# Designing a nanobody against an AsnC/Lrp ligand binding domain

The target is the transcription regulator AsnC/Lrp ligand binding domain-containing protein from unclassified Theionarchaea.

Target sequence, possibly one domain of the protein: MIKVFVILRTDCPDIYECADKATHVPGVIRSVPLYGEGDIMIEMLVKDLRQLKVRNRLLRVNPLVKNTQTFICMDEVKE

Starting nanobody, numbered sequentially along the chain: QVQLVESGGGSVQAGGSLRLSCAASGNTKYIKTMGWFRQAPGKEREGVAALNKGDGSTYYADSVKGRFTVSLDNAKNTVYLQMNSLKPEDTALYYCAAISGYTTGYPLLASAYHYWGQGTQVTVSA

Folding the sequences together gives this model.
Amino acid sequence: MIKVFVILRTDCPDIYECADKATHVPGVIRSVPLYGEGDIMIEMLVKDLRQLKVRNRLLRVNPLVKNTQTFICMDEVKE
Amino acid sequence: QVQLVESGGGSVQAGGSLRLSCAASGNTKYIKTMGWFRQAPGKEREGVAALNKGDGSTYYADSVKGRFTVSLDNAKNTVYLQMNSLKPEDTALYYCAAISGYTTGYPLLASAYHYWGQGTQVTVSA
């Protein structure tokens, strides 16, 4: 499994509601509302990069999600 | 900071019942999820039951469905685990856990939880 963080930039009027909706995407361990530049940080587990692409697409199904930025954790490289 | 204190553990014969309590204190306003976990000797910690405070949704491990019930008293910031029809394999150290400030898609996954209690022992005799 590969751990990734995805920063969602959103227009959500209720950030907690959007963060809750994001947990419906398979593999989302944490969905964390943020102050500052990112609106929601997603901590997610994926099998491979193909699954990451699919999951990122699912995160963007919500039209209030305007952009995503993905970070792959260095620790998953060990496997 | 959130502090969690479990109580209600003890010894009981198979077929019996126990009710565990977990009182939350400190900065409890942003708690989103509370859950119960257990660890038997020589086994990994496993999720037992969880409750989302926002919508009241509950989640149960297959091994306890129909026997255990999780509930919440918002006024007391206390979550309960009613354990009925107890079996010797339910013997374990039971932990309360909480998520504050975020949510999870996996409410029975221990790594999703930030705050943990000290645990209360449940022993079920044959």

Every structure and binding effect described here is a computed prediction, not a measurement.

## The binder's CDR3 and CDR2

What does T103G/G105T/L109F do in CDR3? The template, meaning the best design so far, is the starting nanobody, which has no reliable placement on the target and so no contacts to assign. The variant ranks worse and is dropped. Its placement is also uncertain, so contacts offer no explanation.

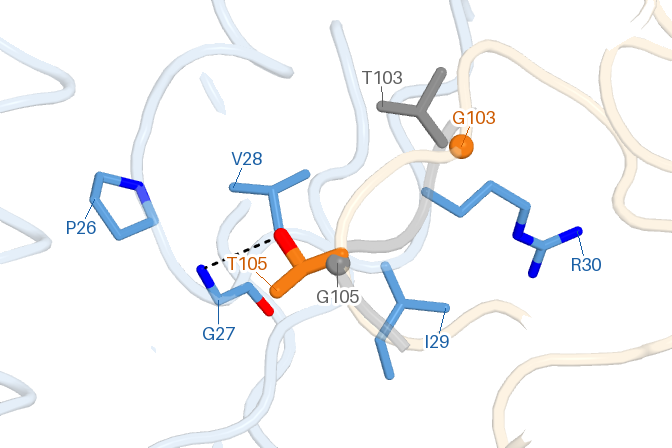
T103G/G105T near target P26 to R30, with the old binder overlaid on the new pose; close-ups show old side chains in gray, new ones in orange and target residues in blue. Dashes in these pictures mark polar contacts in a single prediction; some don't hold up in repeat predictions, and the text doesn't count them.

What about G54Y/G105D, which replaces one glycine in CDR2 and another in CDR3? Neither has a known partner on the target. Predicted binding is weaker, and the template stays. The binder still finds no definite position, leaving the cause unclear.

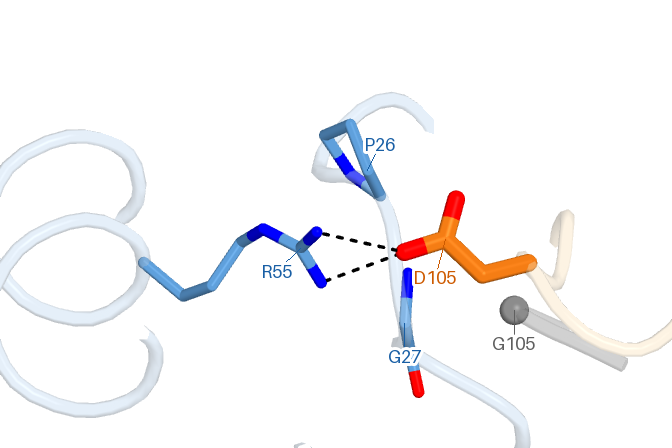
G105D near target P26, G27 and R55, with the old binder overlaid on the new pose.

How does S100N/T104R fare? Both old CDR3 residues are small and polar, with no established contacts. The variant is superior by the score and becomes the template.

The binder now has a defined pose. Its R104 lies against target T23 and H24, hydrogen bonds to both and to the backbone of D20, and forms a salt bridge with D20. Binder N100 only grazes target V32. A long, positive side chain plausibly suits this acidic, polar stretch of helix, though the two swaps are not tested separately.

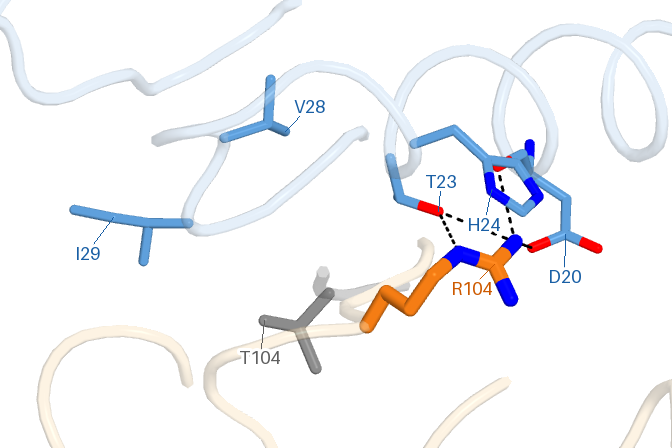
T104R beside target D20, T23 and H24.

## Where CDR3 and CDR1 meet the target

What follows from Y102D/R104Y? Binder Y102 rests against target Y16, A19 and D20 and makes a backbone-to-backbone hydrogen bond with S31, while R104 holds its polar contacts along the helix. The modelled interaction gets much weaker, and the swaps are discarded. The pose is no longer dependable. Losing a ring and a positive charge while bringing an acid near target D20 may all contribute.

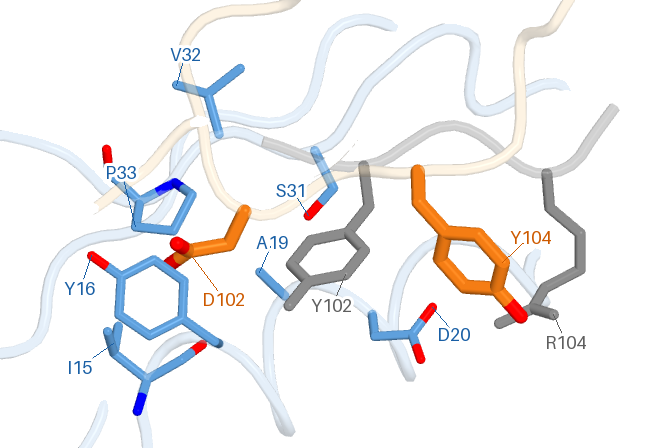
Y102D/R104Y overlaid on the earlier pose, near target Y16, A19, D20 and S31.

How do the larger rings of Y30W/Y106W compare? In CDR1, binder Y30 leans on target Y16, and in CDR3, Y106 covers target G27, V28 and I29. This variant ranks far worse and is set aside. With no trustworthy pose left, one can only suggest that tryptophan's bulk or shape fits poorly at one or both sites.

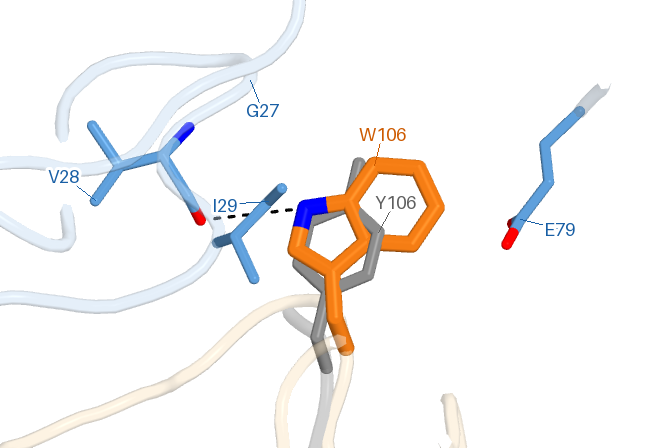
Y106W beside target G27, V28 and I29.

What happens with Y30W/Y102M/T103E? Both binder tyrosines contact target Y16, and T103 hydrogen bonds to the backbone of target I29. Predicted binding is much weaker, so the template stands. The placement becomes uncertain. Methionine lacks a flat ring, and glutamate cannot mimic threonine's short hydroxyl donor, but no single swap can be blamed.

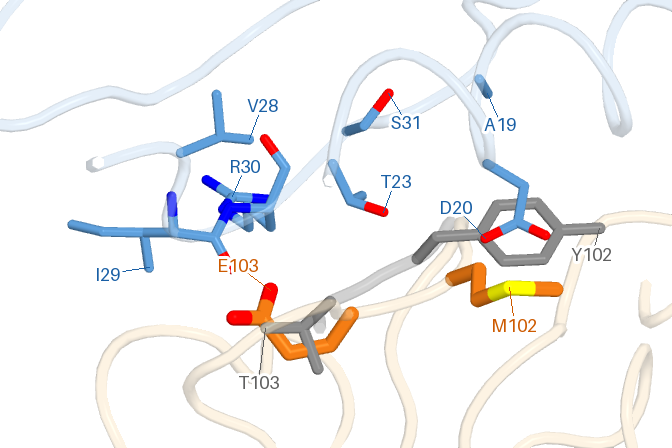
Y102M/T103E overlaid on the earlier pose, near target A19, D20, I29 and S31.

Where does Y30I/N100T/Y106N land? It replaces the binder rings against target Y16 and G27 to I29, plus the asparagine brushing V32. It is far inferior by the score and is not kept. No convincing pose remains, perhaps because the smaller side chains cover too little surface.

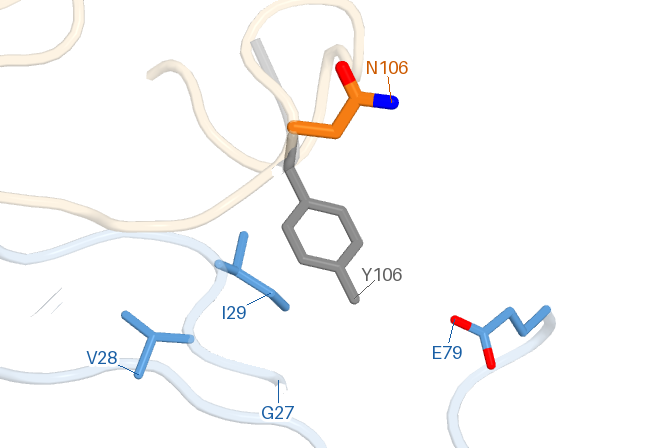
Y106N overlaid on the earlier pose, near target G27, V28 and I29.

What is the effect of A112G alone? This CDR3 alanine makes only glancing contact with target I29 and R30. The variant ranks worse, and alanine stays. Glycine keeps the same faint contacts, so they do not explain the drop. The lost methyl group or a more flexible backbone might.

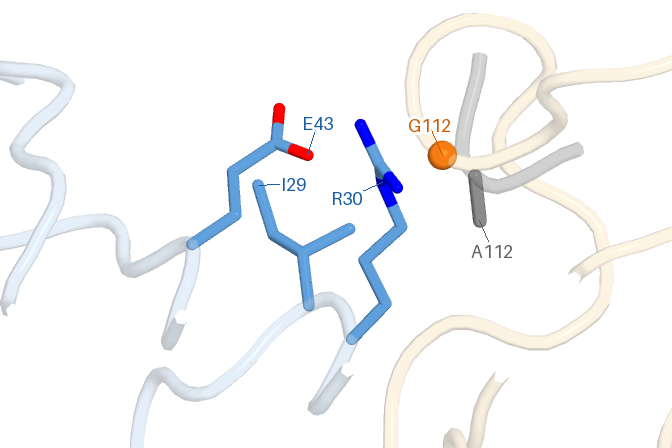
A112G near target I29, R30 and E43.

How does the binder respond to Y102T/R104S? These are again the ring over target Y16, A19 and D20 and the arginine reaching D20, T23 and H24. The modelled interaction gets far weaker, and both swaps are dropped. The pose is lost although no acid is added this time, which suggests that the original side chains themselves matter, singly or together.

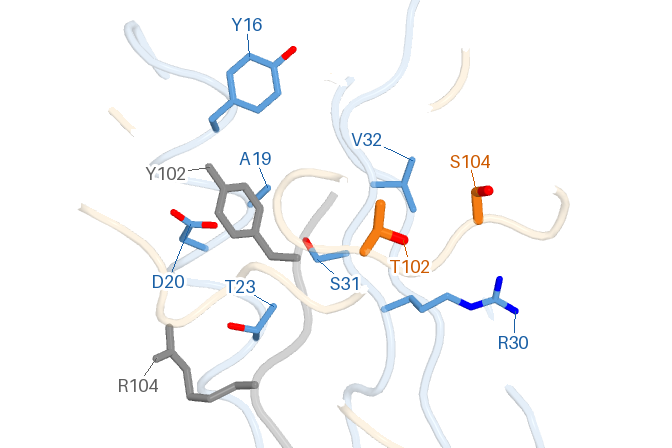
Y102T/R104S near target Y16, A19, D20 and T23.

What comes of N100Y/G101S? Binder N100 skims target V32, and G101 lightly meets S31, V32 and P33. The variant ranks much worse, leaving the template unchanged. It cannot be placed reliably. Both swaps add bulk near the target's strand, so crowding is possible, as is the loss of a backbone bend that glycine allows.

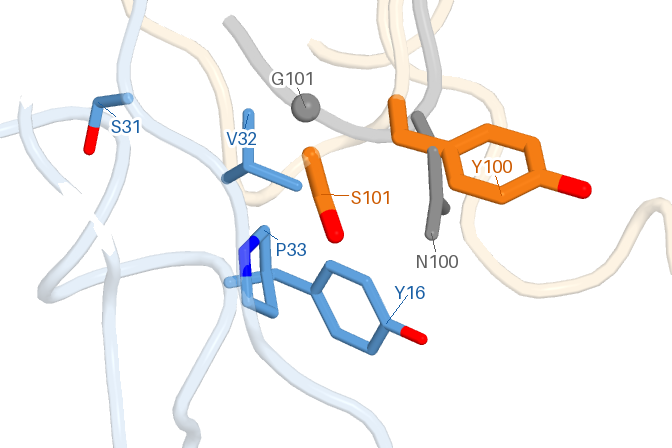
N100Y/G101S overlaid on the earlier pose, near target S31, V32 and P33.

## CDR2 and the length of CDR3

What does G54Y do by itself? In the template, this CDR2 glycine has no lasting contact with the target. Predicted binding is weaker, and the swap is not adopted. The new ring does settle against target E17 and D20, so added contact is not enough here, and the contacts leave the loss unexplained.

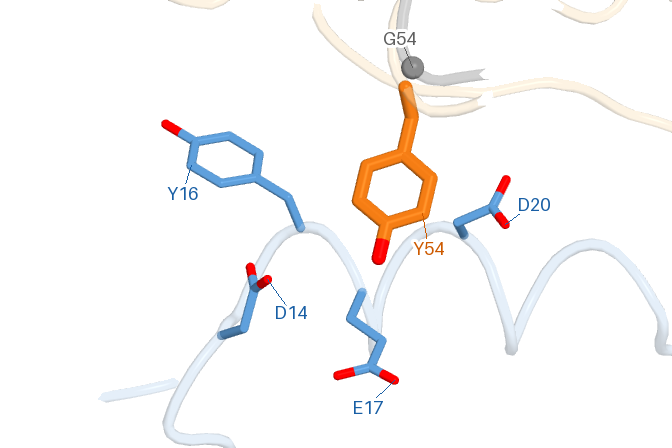
G54Y near target D14, Y16, E17 and D20.

How does Y102L/Y106D/L109V compare? The binder tyrosines lie over the target's helix and its G27 to I29 stretch, while L109 just reaches I29. The variant is far inferior by the score and is discarded. It has no secure pose. Leucine may be a poor substitute for a flat ring, and aspartate a poor partner for a nonpolar patch, but the effects cannot be separated.

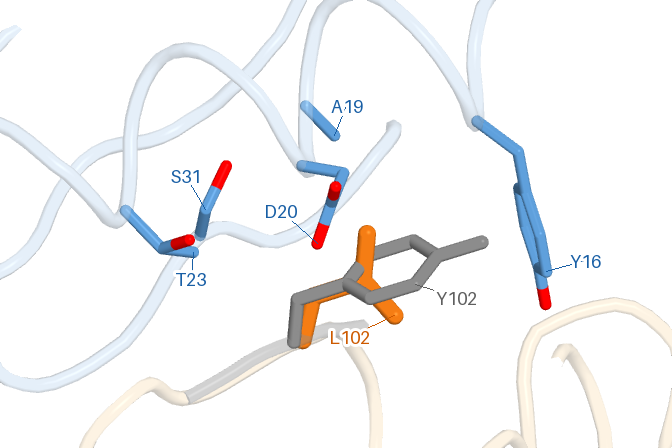
Y102L beside target Y16, A19, D20, T23 and S31.

What changes with I99F? This isoleucine near the base of CDR3 makes no consistent target contact. The modelled interaction gets stronger, and the variant becomes the template. Binder F99 now lies against target R30. As the only swap, it earns the credit, probably because the ring reaches farther and offers a face that suits arginine's long, positively charged side chain.

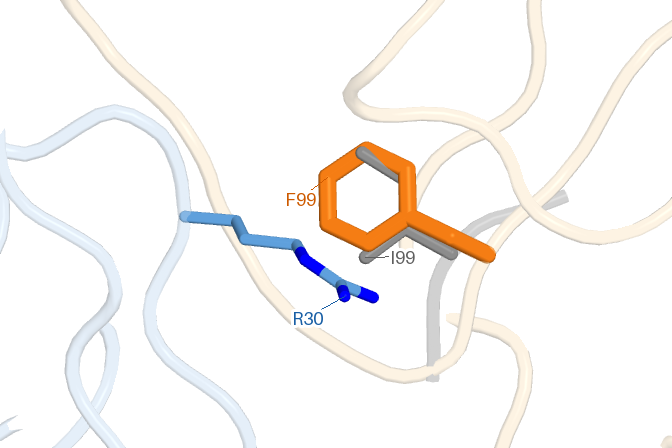
I99F beside target R30.

What does G54Y/D55S do on this template? Binder G54 still has no stable partner, and D55 sits close to target D20, which carries the same charge. The variant ranks better and is carried forward.

Binder Y54 hydrogen bonds to target D14 and nestles against Y16, E17 and D20, while S55 only brushes D20. Elsewhere, binder N52 gains a hydrogen bond to target D20, and A112 closes onto target R30. Removing the repulsion may let CDR2 approach this acidic patch and make use of the tyrosine. That would fit the earlier loss with G54Y alone, although F99 was also absent then.

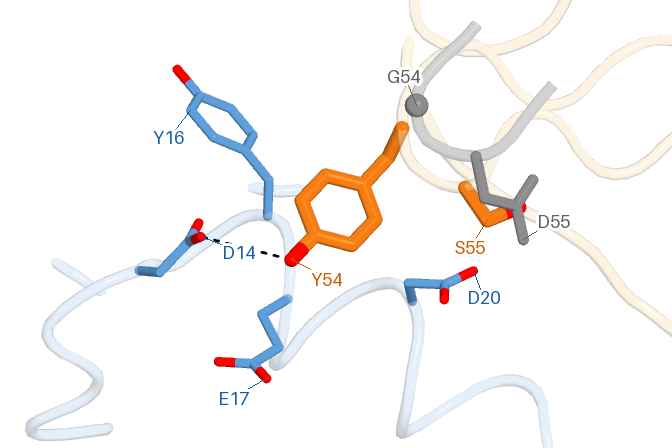
G54Y/D55S beside target D14, Y16, E17 and D20.

## Across the three binding loops

How does N27F/Y30E/G105D fare? Binder N27 and G105 have no persistent target contacts, and Y30 by now rests on target Y35. Predicted binding is stronger, making this the new template.

Binder F27 stays clear of the target and E30 hardly meets Y35, but D105 hydrogen bonds to the backbone of target G27. Binder T103 adds a hydrogen bond to the backbone of target V28, and N100 sits more firmly against target V32. Meanwhile, binder R104 loses its salt bridge with D20 and its hydrogen bond to T23.

A closer fit along the target's loop may outweigh those losses, though no swap is isolated. G105D was also in an early variant that ranked worse, so any benefit probably depends on the rest of the binder.

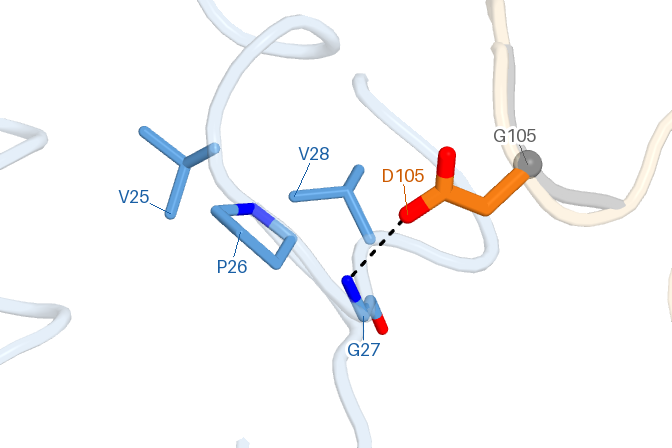
G105D beside target V25, P26, G27 and V28.

What results from Y54N/R104G? Binder Y54 bonds to target D14 and covers Y16, E17 and D20, while R104 lies along target T23 and H24. The variant ranks far worse and is not kept. Its placement is unresolved, plausibly because two large contacts with the helix are removed at once.

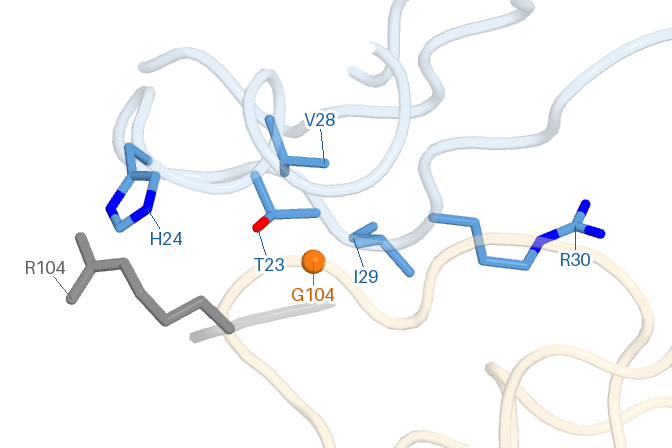
R104G overlaid on the earlier pose, near target T23, H24 and V28.

And what does Y54G do alone? It removes the same ring from target D14, Y16, E17 and D20 while leaving binder S55 in place. The modelled interaction gets much weaker, so tyrosine stays.

A pose survives, but G54 holds no regular contact. Binder N52 and T103 lose their hydrogen bonds to target D20 and V28, and N100 loosens from target V32. Binder E30 gains packing and a hydrogen bond with target Y35, which does not compensate. In this setting, Y54 appears to steady the wider interface.

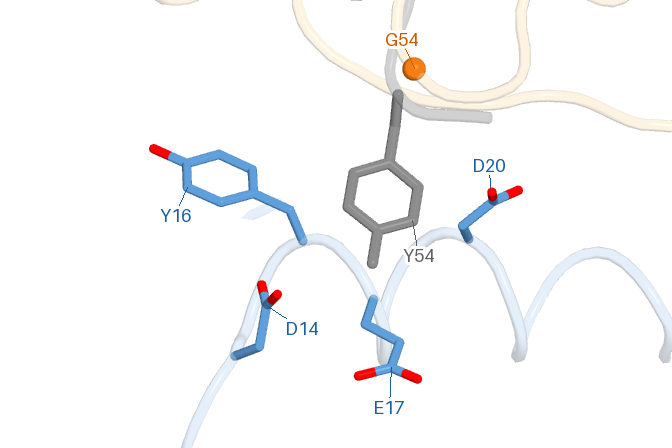
Y54G near target D14, Y16, E17 and D20.

## The resulting design

The best design carries N27F/Y30E/G54Y/D55S/I99F/S100N/T104R/G105D. It ranks far better than the start, and its interface is predicted with confidence.

Its sequence: QVQLVESGGGSVQAGGSLRLSCAASGFTKEIKTMGWFRQAPGKEREGVAALNKYSGSTYYADSVKGRFTVSLDNAKNTVYLQMNSLKPEDTALYYCAAFNGYTRDYPLLASAYHYWGQGTQVTVSA

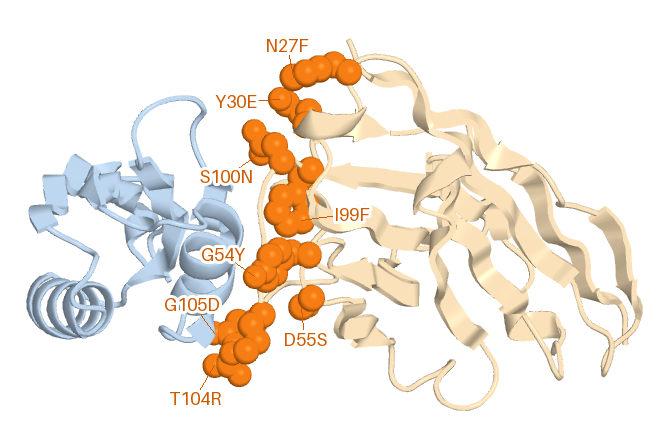
The final complex, with the target in pale blue, the binder in pale orange and side chains that differ from the start as orange spheres.

## What this target wants from a binder

On the target's helix, the predictions favor broad rings and a long side chain. Binder Y54 covers target Y16, E17 and D20 and bonds to D14. Binder Y102 spans target Y16, A19, D20 and P33 and pairs its backbone with S31. Binder R104 lies along target T23 and H24, even without its salt bridge. In support, binder K32 contacts target Y16 and N52 bonds to D20.

Along the target's strand, they favor an aromatic at binder position 99 and alanine over glycine at 112, both against target R30. Binder N100 bonds to that arginine and sits against target V32. At the adjoining loop, short polar side chains suit the exposed backbone: binder T103 bonds to target V28 and I29, and D105 to G27, while Y106 covers all three.

The predictions disfavor glycine at binder position 54 once S55 is present. Less directly, they argue against an acid next to target D20, extra bulk at binder positions 100 and 101, and replacing Y102, R104 or Y106. Those warnings come from combined swaps, so each position's share remains uncertain.